# Designing a minibinder for a plant CG-1 domain protein

The target is a CG-1 domain-containing protein from flowering plants (Mesangiospermae). Its binding site spans helices, strands and loops, mixing hydrophobic patches with many charged side chains.

Target sequence: MAGAAGRERDPLLRSEIHGFITYADGWWTDLNFEKLKAEAASRWFRPNEIYAVLANHERFKVHAQPIDKPVSGAIVLYDRKVVRNFRKDGHNWKKKKDGKTVQEAHEKLKIGNEERVHVYYARGEDNPNFFRRCYWLLDKLKMHTRDLVKFKNI

The binder has 92 residues and three helices.

Starting design: QLSSEESEALLKEVLKKLEQSSDTAIAREFFRLPERIYKNFRRKLDQLMKDEKNDDDDDDDGETSADRLDRIMDSYEENLENLIERFLKKLQ

Predicted complex (target, then binder):
Amino acid sequence: MAGAAGRERDPLLRSEIHGFITYADGWWTDLNFEKLKAEAASRWFRPNEIYAVLANHERFKVHAQPIDKPVSGAIVLYDRKVVRNFRKDGHNWKKKKDGKTVQEAHEKLKIGNEERVHVYYARGEDNPNFFRRCYWLLDKLKMHTRDLVKFKNI
Amino acid sequence: QLSSEESEALLKEVLKKLEQSSDTAIAREFFRLPERIYKNFRRKLDQLMKDEKNDDDDDDDGETSADRLDRIMDSYEENLENLIERFLKKLQ
Repeated sequence: MAGAAGRERDPLLRSEIHGFITYADGWWTDLNFEKLKAEAASRWFRPNEIYAVLANHERFKVHAQPIDKPVSGAIVLYDRKVVRNFRKDGHNWKKKKDGKTVQEAHEKLKIGNEERVHVYYARGEDNPNFFRRCYWLLDKLKMHTRDLVKFKNI
Repeated sequence: QLSSEESEALLKEVLKKLEQSSDTAIAREFFRLPERIYKNFRRKLDQLMKDEKNDDDDDDDGETSADRLDRIMDSYEENLENLIERFLKKLQ
């Protein structure tokens, strides 16, 4: 029975395991989160900045209830297992022709060549220059339960 | 029903145990199953995005786009959580 050493060290499998561990520990960058927070009122965040916030969600407050009428520059992090109705935020968002459903455009955002972030856009009815963007991760082996919601005038 | 933090902690635990394990069959099974769950999720998401562009179909019972997205996300999360729990038992 020459095969008694059945515990193999498969280098390709080990590399795949390391890749998942690195991925599950989160994508990390030198991004300065305090500076990013300070810039929230003046600009939209780039896809890699959104990814970094969502991937490092434990560094941020996760709100347990919807914020009422967030102002321009507001950034709010939710967990869908806790708050499902965060879109009911007190703002009058533009509706579809049926007058009932909020009109939201959406797209997948790339970082490099990989789609990593999904975003939904809503536009204010009372102020057409006011927008809401709802972001969440598309990465495999991550729980997609966190939503980052950002509000901004043009 | 696991919280988001519990699910994430258990996933990290599975990955660390897989890294330390010499059982290649369990590790290969773990790579294949999450890939299939993720591909199924992506297919459903892509279909949702196509359906939202064709906004002239009203035979739904008043369900919003957000409600449909929530169901797709819930299914993905549930399948992943079930897989994590199954592998924790195998790696015990």

All structures and binding effects described here come from computation rather than measurement. Each variant makes one replacement in the binder and is compared with the running best, initially the starting design.

## 1. Leucine 15 to valine

Problem: How does changing leucine 15 to valine, in helix 1, affect binding?

Solution: It leaves predicted binding about as is. Leu15 rests against target Phe20 and Ile21, while the shorter valine reaches only Ile21. Binder Glu19 also loses its hydrogen bond to target His18. Neither loss seems costly, and the running best stays.

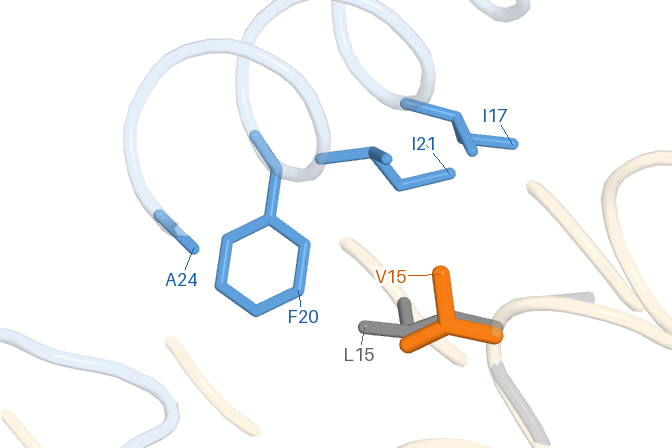
Leucine 15 (gray) to valine (orange), with target Ile17, Phe20, Ile21 and Ala24 in blue. These views use one predicted model apiece and draw its polar contacts as dashes; the text goes by what most predictions agree on, which may be fewer bonds.

## 2. Phenylalanine 41 to leucine

Problem: What happens to binding in the phenylalanine 41 to leucine variant?

Solution: It likely drops sharply. On helix 2, Phe41 nestles against target Trp136, Leu138 and His144. With leucine, the binder cannot be reliably placed on the target. A smaller, branched side chain probably cannot substitute for a flat ring in this largely aromatic patch, and Phe41 stays.

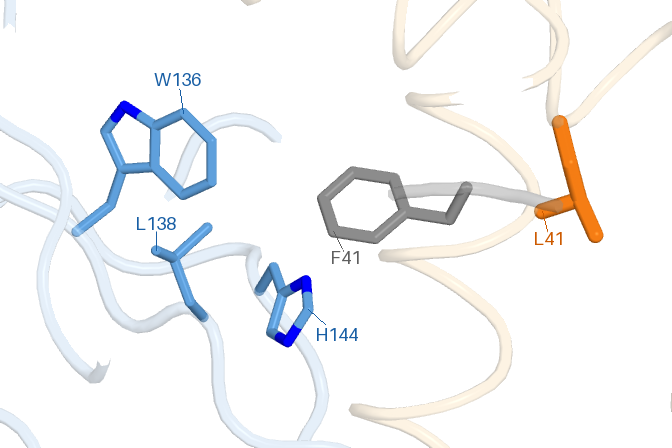
Phenylalanine 41 to leucine, overlaid on the earlier design's pose, with target Trp136, Leu138 and His144.

## 3. Phenylalanine 31 to isoleucine

Problem: Is the phenylalanine 31 to isoleucine variant predicted to bind more strongly?

Solution: No, it appears to bind more weakly. Phe31, on helix 2, spans target Leu13, Glu16, Ile17 and Phe20. Isoleucine keeps only Glu16 and Phe20. Losing two hydrophobic partners plausibly outweighs a new contact between binder Leu80 and target Leu141. The replacement is dropped.

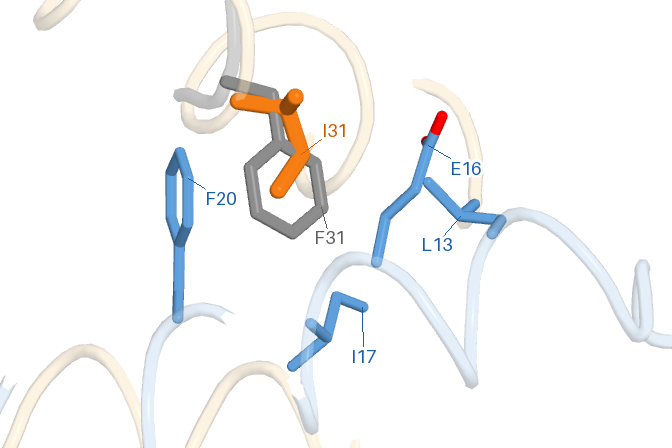
Phenylalanine 31 to isoleucine, with target Leu13, Glu16, Ile17 and Phe20.

## 4. Leucine 18 to isoleucine

Problem: Does changing leucine 18 to isoleucine, in helix 1, enhance binding?

Solution: No, predicted binding is essentially unaltered. Leu18 only grazes target Arg14 and Ile17. Isoleucine settles against Ile17 and adds a backbone hydrogen bond with Arg14. Losses elsewhere may offset this: binder Leu15 leaves target Phe20, and binder Ala27 and Phe31 leave target Leu13. Leu18 stays.

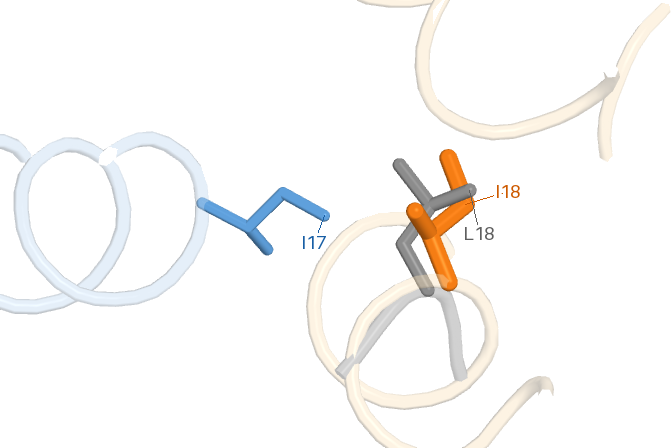
Leucine 18 to isoleucine, with target Ile17.

## 5. Leucine 18 to histidine

Problem: How would leucine 18 to histidine change the interaction?

Solution: It is predicted to weaken it greatly, and the variant is discarded. No dependable bound arrangement emerges, which Leu18's faint target contacts do not explain. Perhaps a polar ring here disturbs the packing of the binder's own helices.

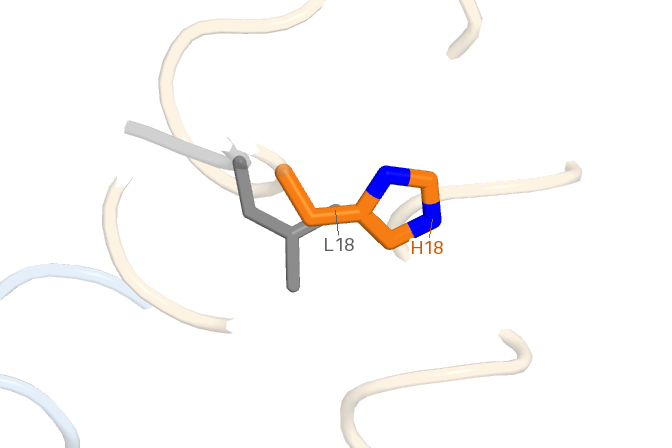
Leucine 18 to histidine, overlaid on the earlier design's pose, with no target residue near enough to draw.

## 6. Proline 34 to glutamate

Problem: What does proline 34 to glutamate do to binding?

Solution: It boosts predicted binding, and this variant becomes the running best. Both residues lie against target Leu141. Elsewhere, binder Phe31 loses contact with target Glu16, and binder Asp70 loses a salt bridge to target Arg80, so the contacts do not explain the gain. Proline lacks the backbone NH that helices use for hydrogen bonding, and removing it may steady helix 2.

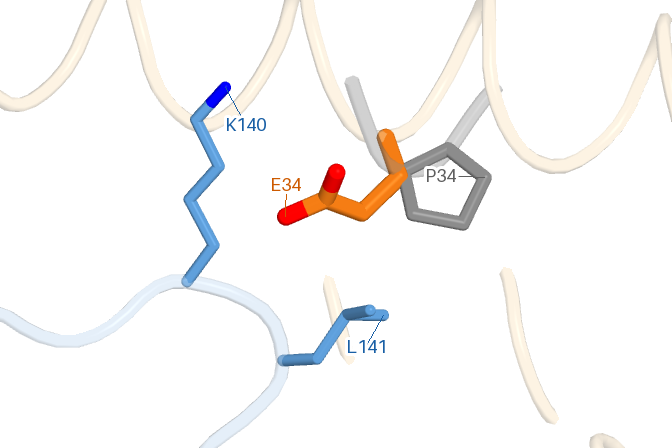
Proline 34 to glutamate, with target Lys140 and Leu141.

## 7. Serine 4 to tryptophan

Problem: What happens to binding in the serine 4 to tryptophan variant?

Solution: It likely falls steeply. Early in helix 1, Ser4 hydrogen-bonds to target Asp79 and Thr145. Tryptophan trades those bonds for packing against target His57, Asp79, His144 and Arg146. Binder Ser7 loses its hydrogen bond to target Lys81, and binder Glu8 loses both its contact with target Met143 and its salt bridge to Arg146.

The bulky ring seems to disrupt a close-fitting polar network, and extra contacts from binder Glu34 and Met49 do not compensate. Ser4 stays.

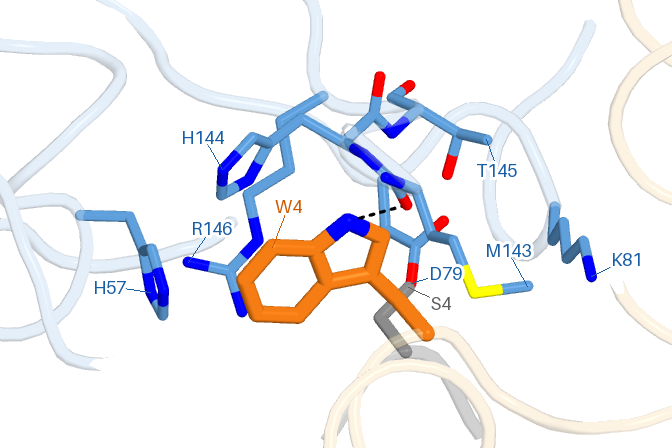
Serine 4 to tryptophan, with target residues including His57, Asp79, His144, Thr145 and Arg146.

## 8. Methionine 73 to arginine

Problem: Is the methionine 73 to arginine variant predicted to bind more strongly?

Solution: Yes, it appears to. Met73, on helix 3, touches target Arg80, Trp136 and His144. Arginine keeps the first two contacts, hydrogen-bonds to the His144 backbone and forms a salt bridge with target Asp147. Binder Met49 also gains contacts with target Glu107 and Lys108, and binder Thr64 with target Thr101, while binder Arg42 stops packing against Lys108.

Arginine's long stem probably stands in for methionine, while its charged tip earns enough to offset sitting near the positive target Arg80. The new running best carries Glu34 and Arg73.

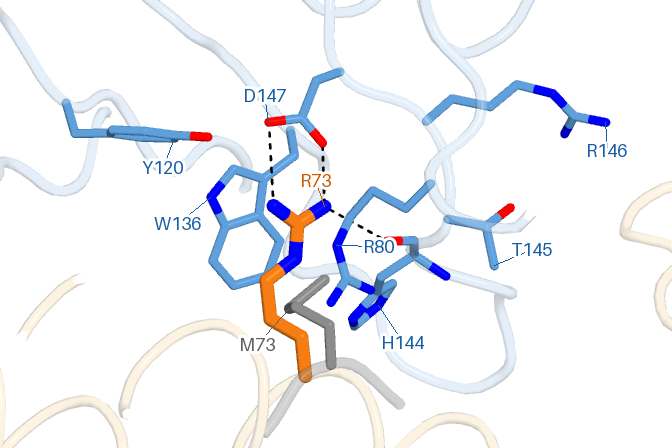
Methionine 73 to arginine, with target residues including Arg80, Trp136, His144 and Asp147.

## 9. Aspartate 46 to glutamate

Problem: Does changing aspartate 46 to glutamate, in helix 2, enhance binding?

Solution: No, computed binding hardly moves. Both acids form a salt bridge with target Lys108. The longer glutamate adds packing against that lysine but approaches the negative target Glu115, so the effects may cancel. Asp46 stays.

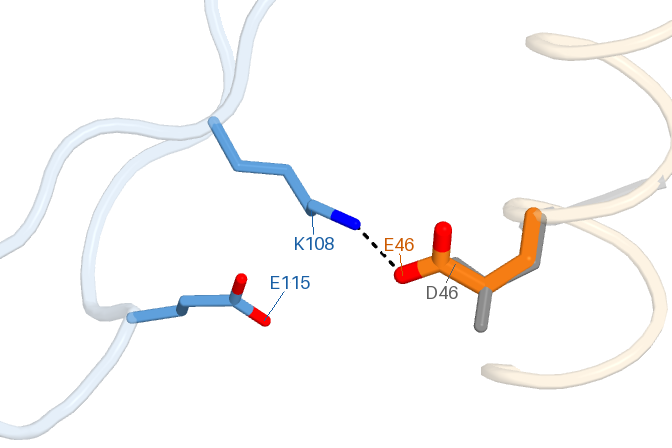
Aspartate 46 to glutamate, with target Lys108 and Glu115.

## 10. Leucine 18 to methionine

Problem: How would leucine 18 to methionine change the interaction?

Solution: It likely wouldn't change it. Both side chains merely brush target Ile17. Unlike histidine, methionine preserves the position's hydrophobic character, which may be what matters here. The running best is unchanged.

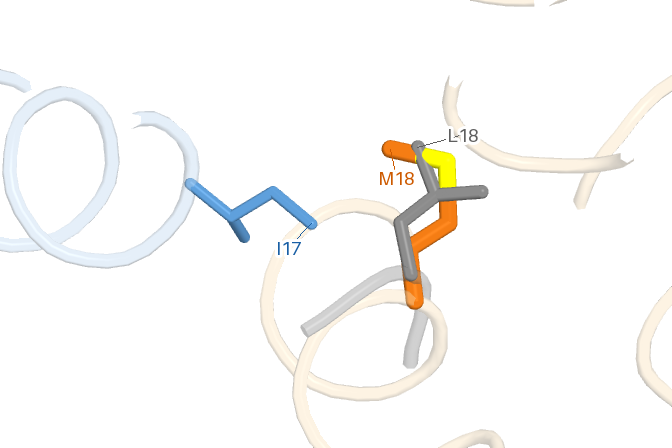
Leucine 18 to methionine, with target Ile17.

## 11. Leucine 18 to isoleucine, revisited

Problem: With Glu34 and Arg73 now in the binder, how does leucine 18 to isoleucine affect binding?

Solution: It again leaves predicted binding about as is. Isoleucine makes firmer contact with target Ile17, but helix 1 sheds other links: Lys12's salt bridge to target Asp25, Leu15's contact with target Ile21 and Glu19's backbone hydrogen bond with target Arg14. The trade looks even, and Leu18 stays.

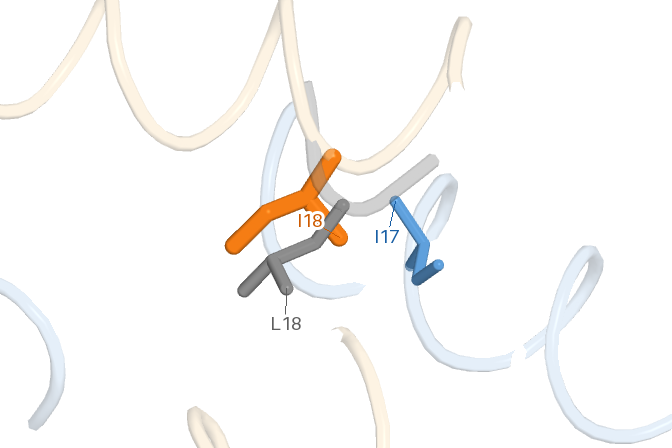
Leucine 18 to isoleucine, beside target Ile17.

## 12. Glutamate 19 to lysine

Problem: What happens to binding in the glutamate 19 to lysine variant?

Solution: It likely stays put. At this helix 1 position, lysine still touches target Ile17 and hydrogen-bonds to His18, but gives up glutamate's links to target Arg14 and Ile21. Binder Lys12 and Phe30 lose target Asp25 and Leu141, respectively. Tolerance of a reversal suggests that charge matters little here. Glu19 is retained.

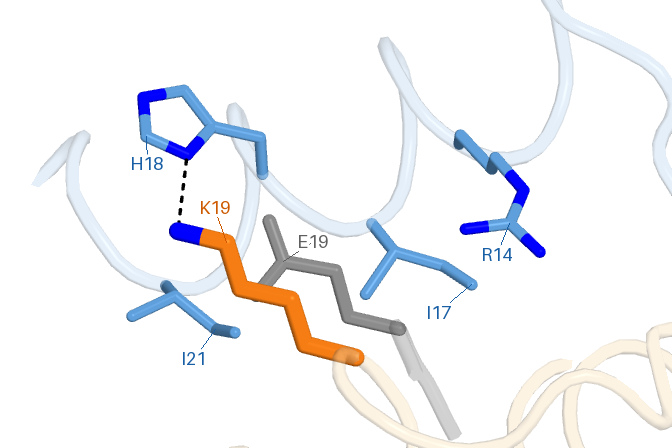
Glutamate 19 to lysine, with target Arg14, Ile17, His18 and Ile21.

## 13. Arginine 28 to valine

Problem: Is the arginine 28 to valine variant predicted to bind more strongly?

Solution: No, it appears comparable. Arg28, on helix 2, sits near the similarly charged target Arg9, whereas valine has no lasting target contact. Binder Ala27 gains target Ile17, but binder Lys12 loses target Asp25, and binder Glu19 stops packing against target Ile17 and His18. These losses may balance any relief from repulsion. Arg28 stays.

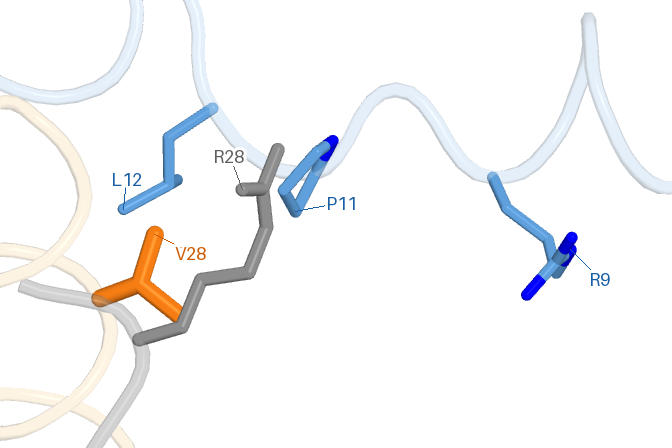
Arginine 28 to valine, with target Arg9, Pro11 and Leu12.

## 14. Aspartate 57 to serine

Problem: Does the aspartate 57 to serine variant enhance binding?

Solution: No, modelled binding is much the same. Asp57 lies in an acidic binder loop and only skims target Lys96 and Lys97; serine skims Lys97 alone. With so many aspartates nearby, one charge is probably dispensable. The replacement is not kept.

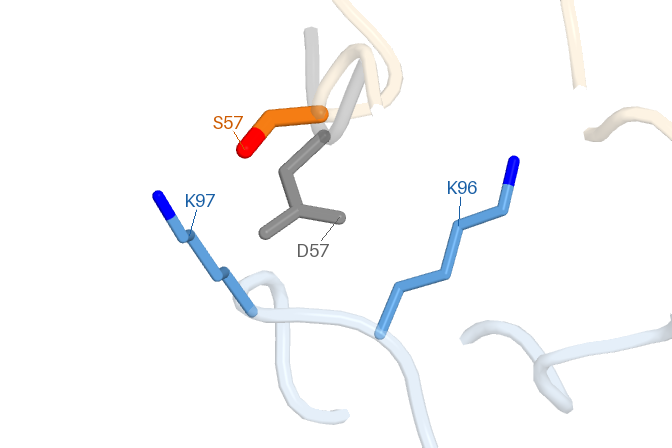
Aspartate 57 to serine, with target Lys96 and Lys97.

## 15. Arginine 42 to alanine

Problem: How would arginine 42 to alanine, in helix 2, change the interaction?

Solution: It likely would make little difference. Arg42 forms a salt bridge with target Glu115 but also lies near the positive target Lys108. Alanine removes attraction and repulsion together, while binder Asp70 gains a salt bridge to target Arg87. These changes may roughly cancel, and Arg42 stays.

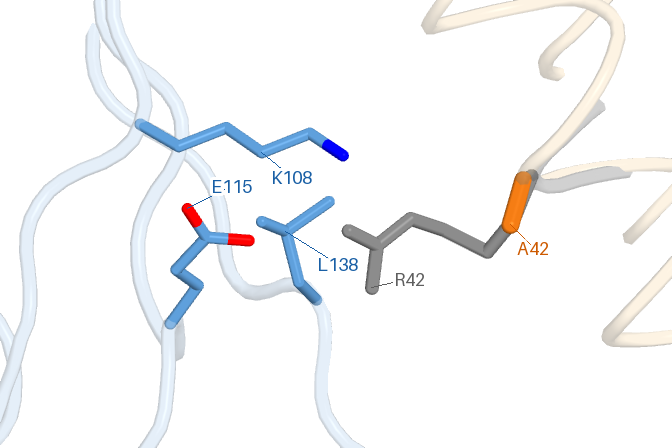
Arginine 42 to alanine, with target Lys108, Glu115 and Leu138.

## 16. Leucine 15 to glutamine

Problem: Briefly, what does leucine 15 to glutamine do to binding?

Solution: It leaves predicted binding about level. Leu15 rests on target Ile21, while the polar glutamine only just reaches target Leu141. Binder Lys12 loses target Asp25, and binder Glu19 loses target Arg14 and Ile17. As with valine, this suggests that these helix 1 contacts contribute little. Leu15 is retained.

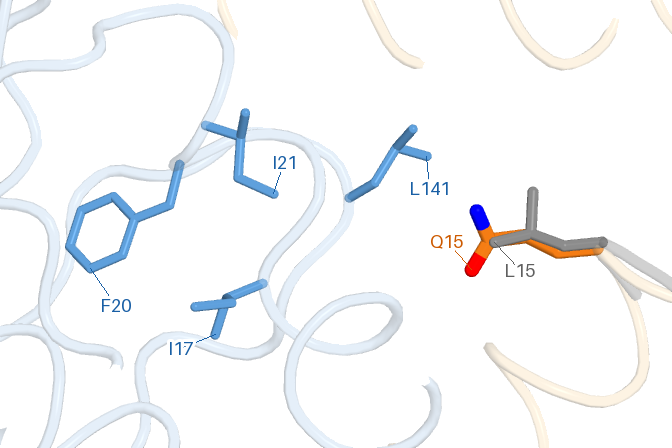
Leucine 15 to glutamine, with target Ile17, Phe20, Ile21 and Leu141.

## What this target wants from a binder

The best design combines proline 34 to glutamate with methionine 73 to arginine. It is predicted to bind far better than the start, with a confidently modelled interface.

Final design: QLSSEESEALLKEVLKKLEQSSDTAIAREFFRLEERIYKNFRRKLDQLMKDEKNDDDDDDDGETSADRLDRIRDSYEENLENLIERFLKKLQ

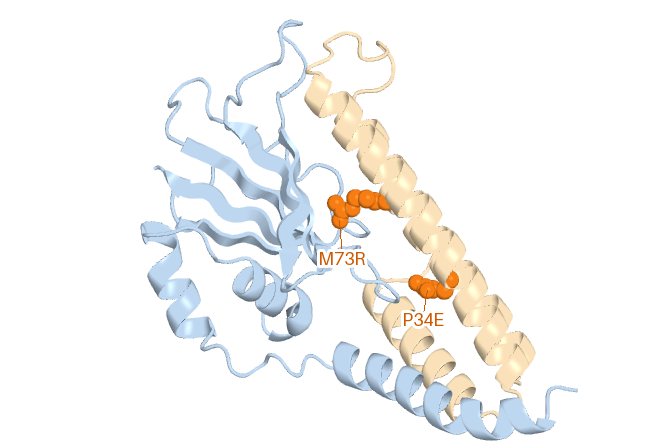
The final complex, with the target pale blue, the binder pale orange and the side chains that differ from the start as orange spheres.

The predictions favor aromatic rings at two binder positions in helix 2: Phe41 against target Trp136, Leu138 and His144, and Phe31 against target Leu13, Ile17, Phe20 and Leu141. Between them, they prefer glutamate to proline at position 34, where the final model shows a hydrogen bond to the target Leu141 backbone.

They also favor well-placed polar groups: a small hydrogen-bonding residue at binder position 4 for target Asp79 and Thr145, and a long, positive one at 73 for target Asp147 and the His144 backbone. Binder position 18 appears to need a hydrophobic side chain, with leucine, isoleucine and methionine all serving.

The replacements to avoid, by these predictions, are smaller aliphatic residues at 31 or 41, a bulky ring at 4 and histidine at 18. Binder positions 15, 19, 28, 42, 46 and 57 tolerate the replacements tried, but show no clear predicted gain from them.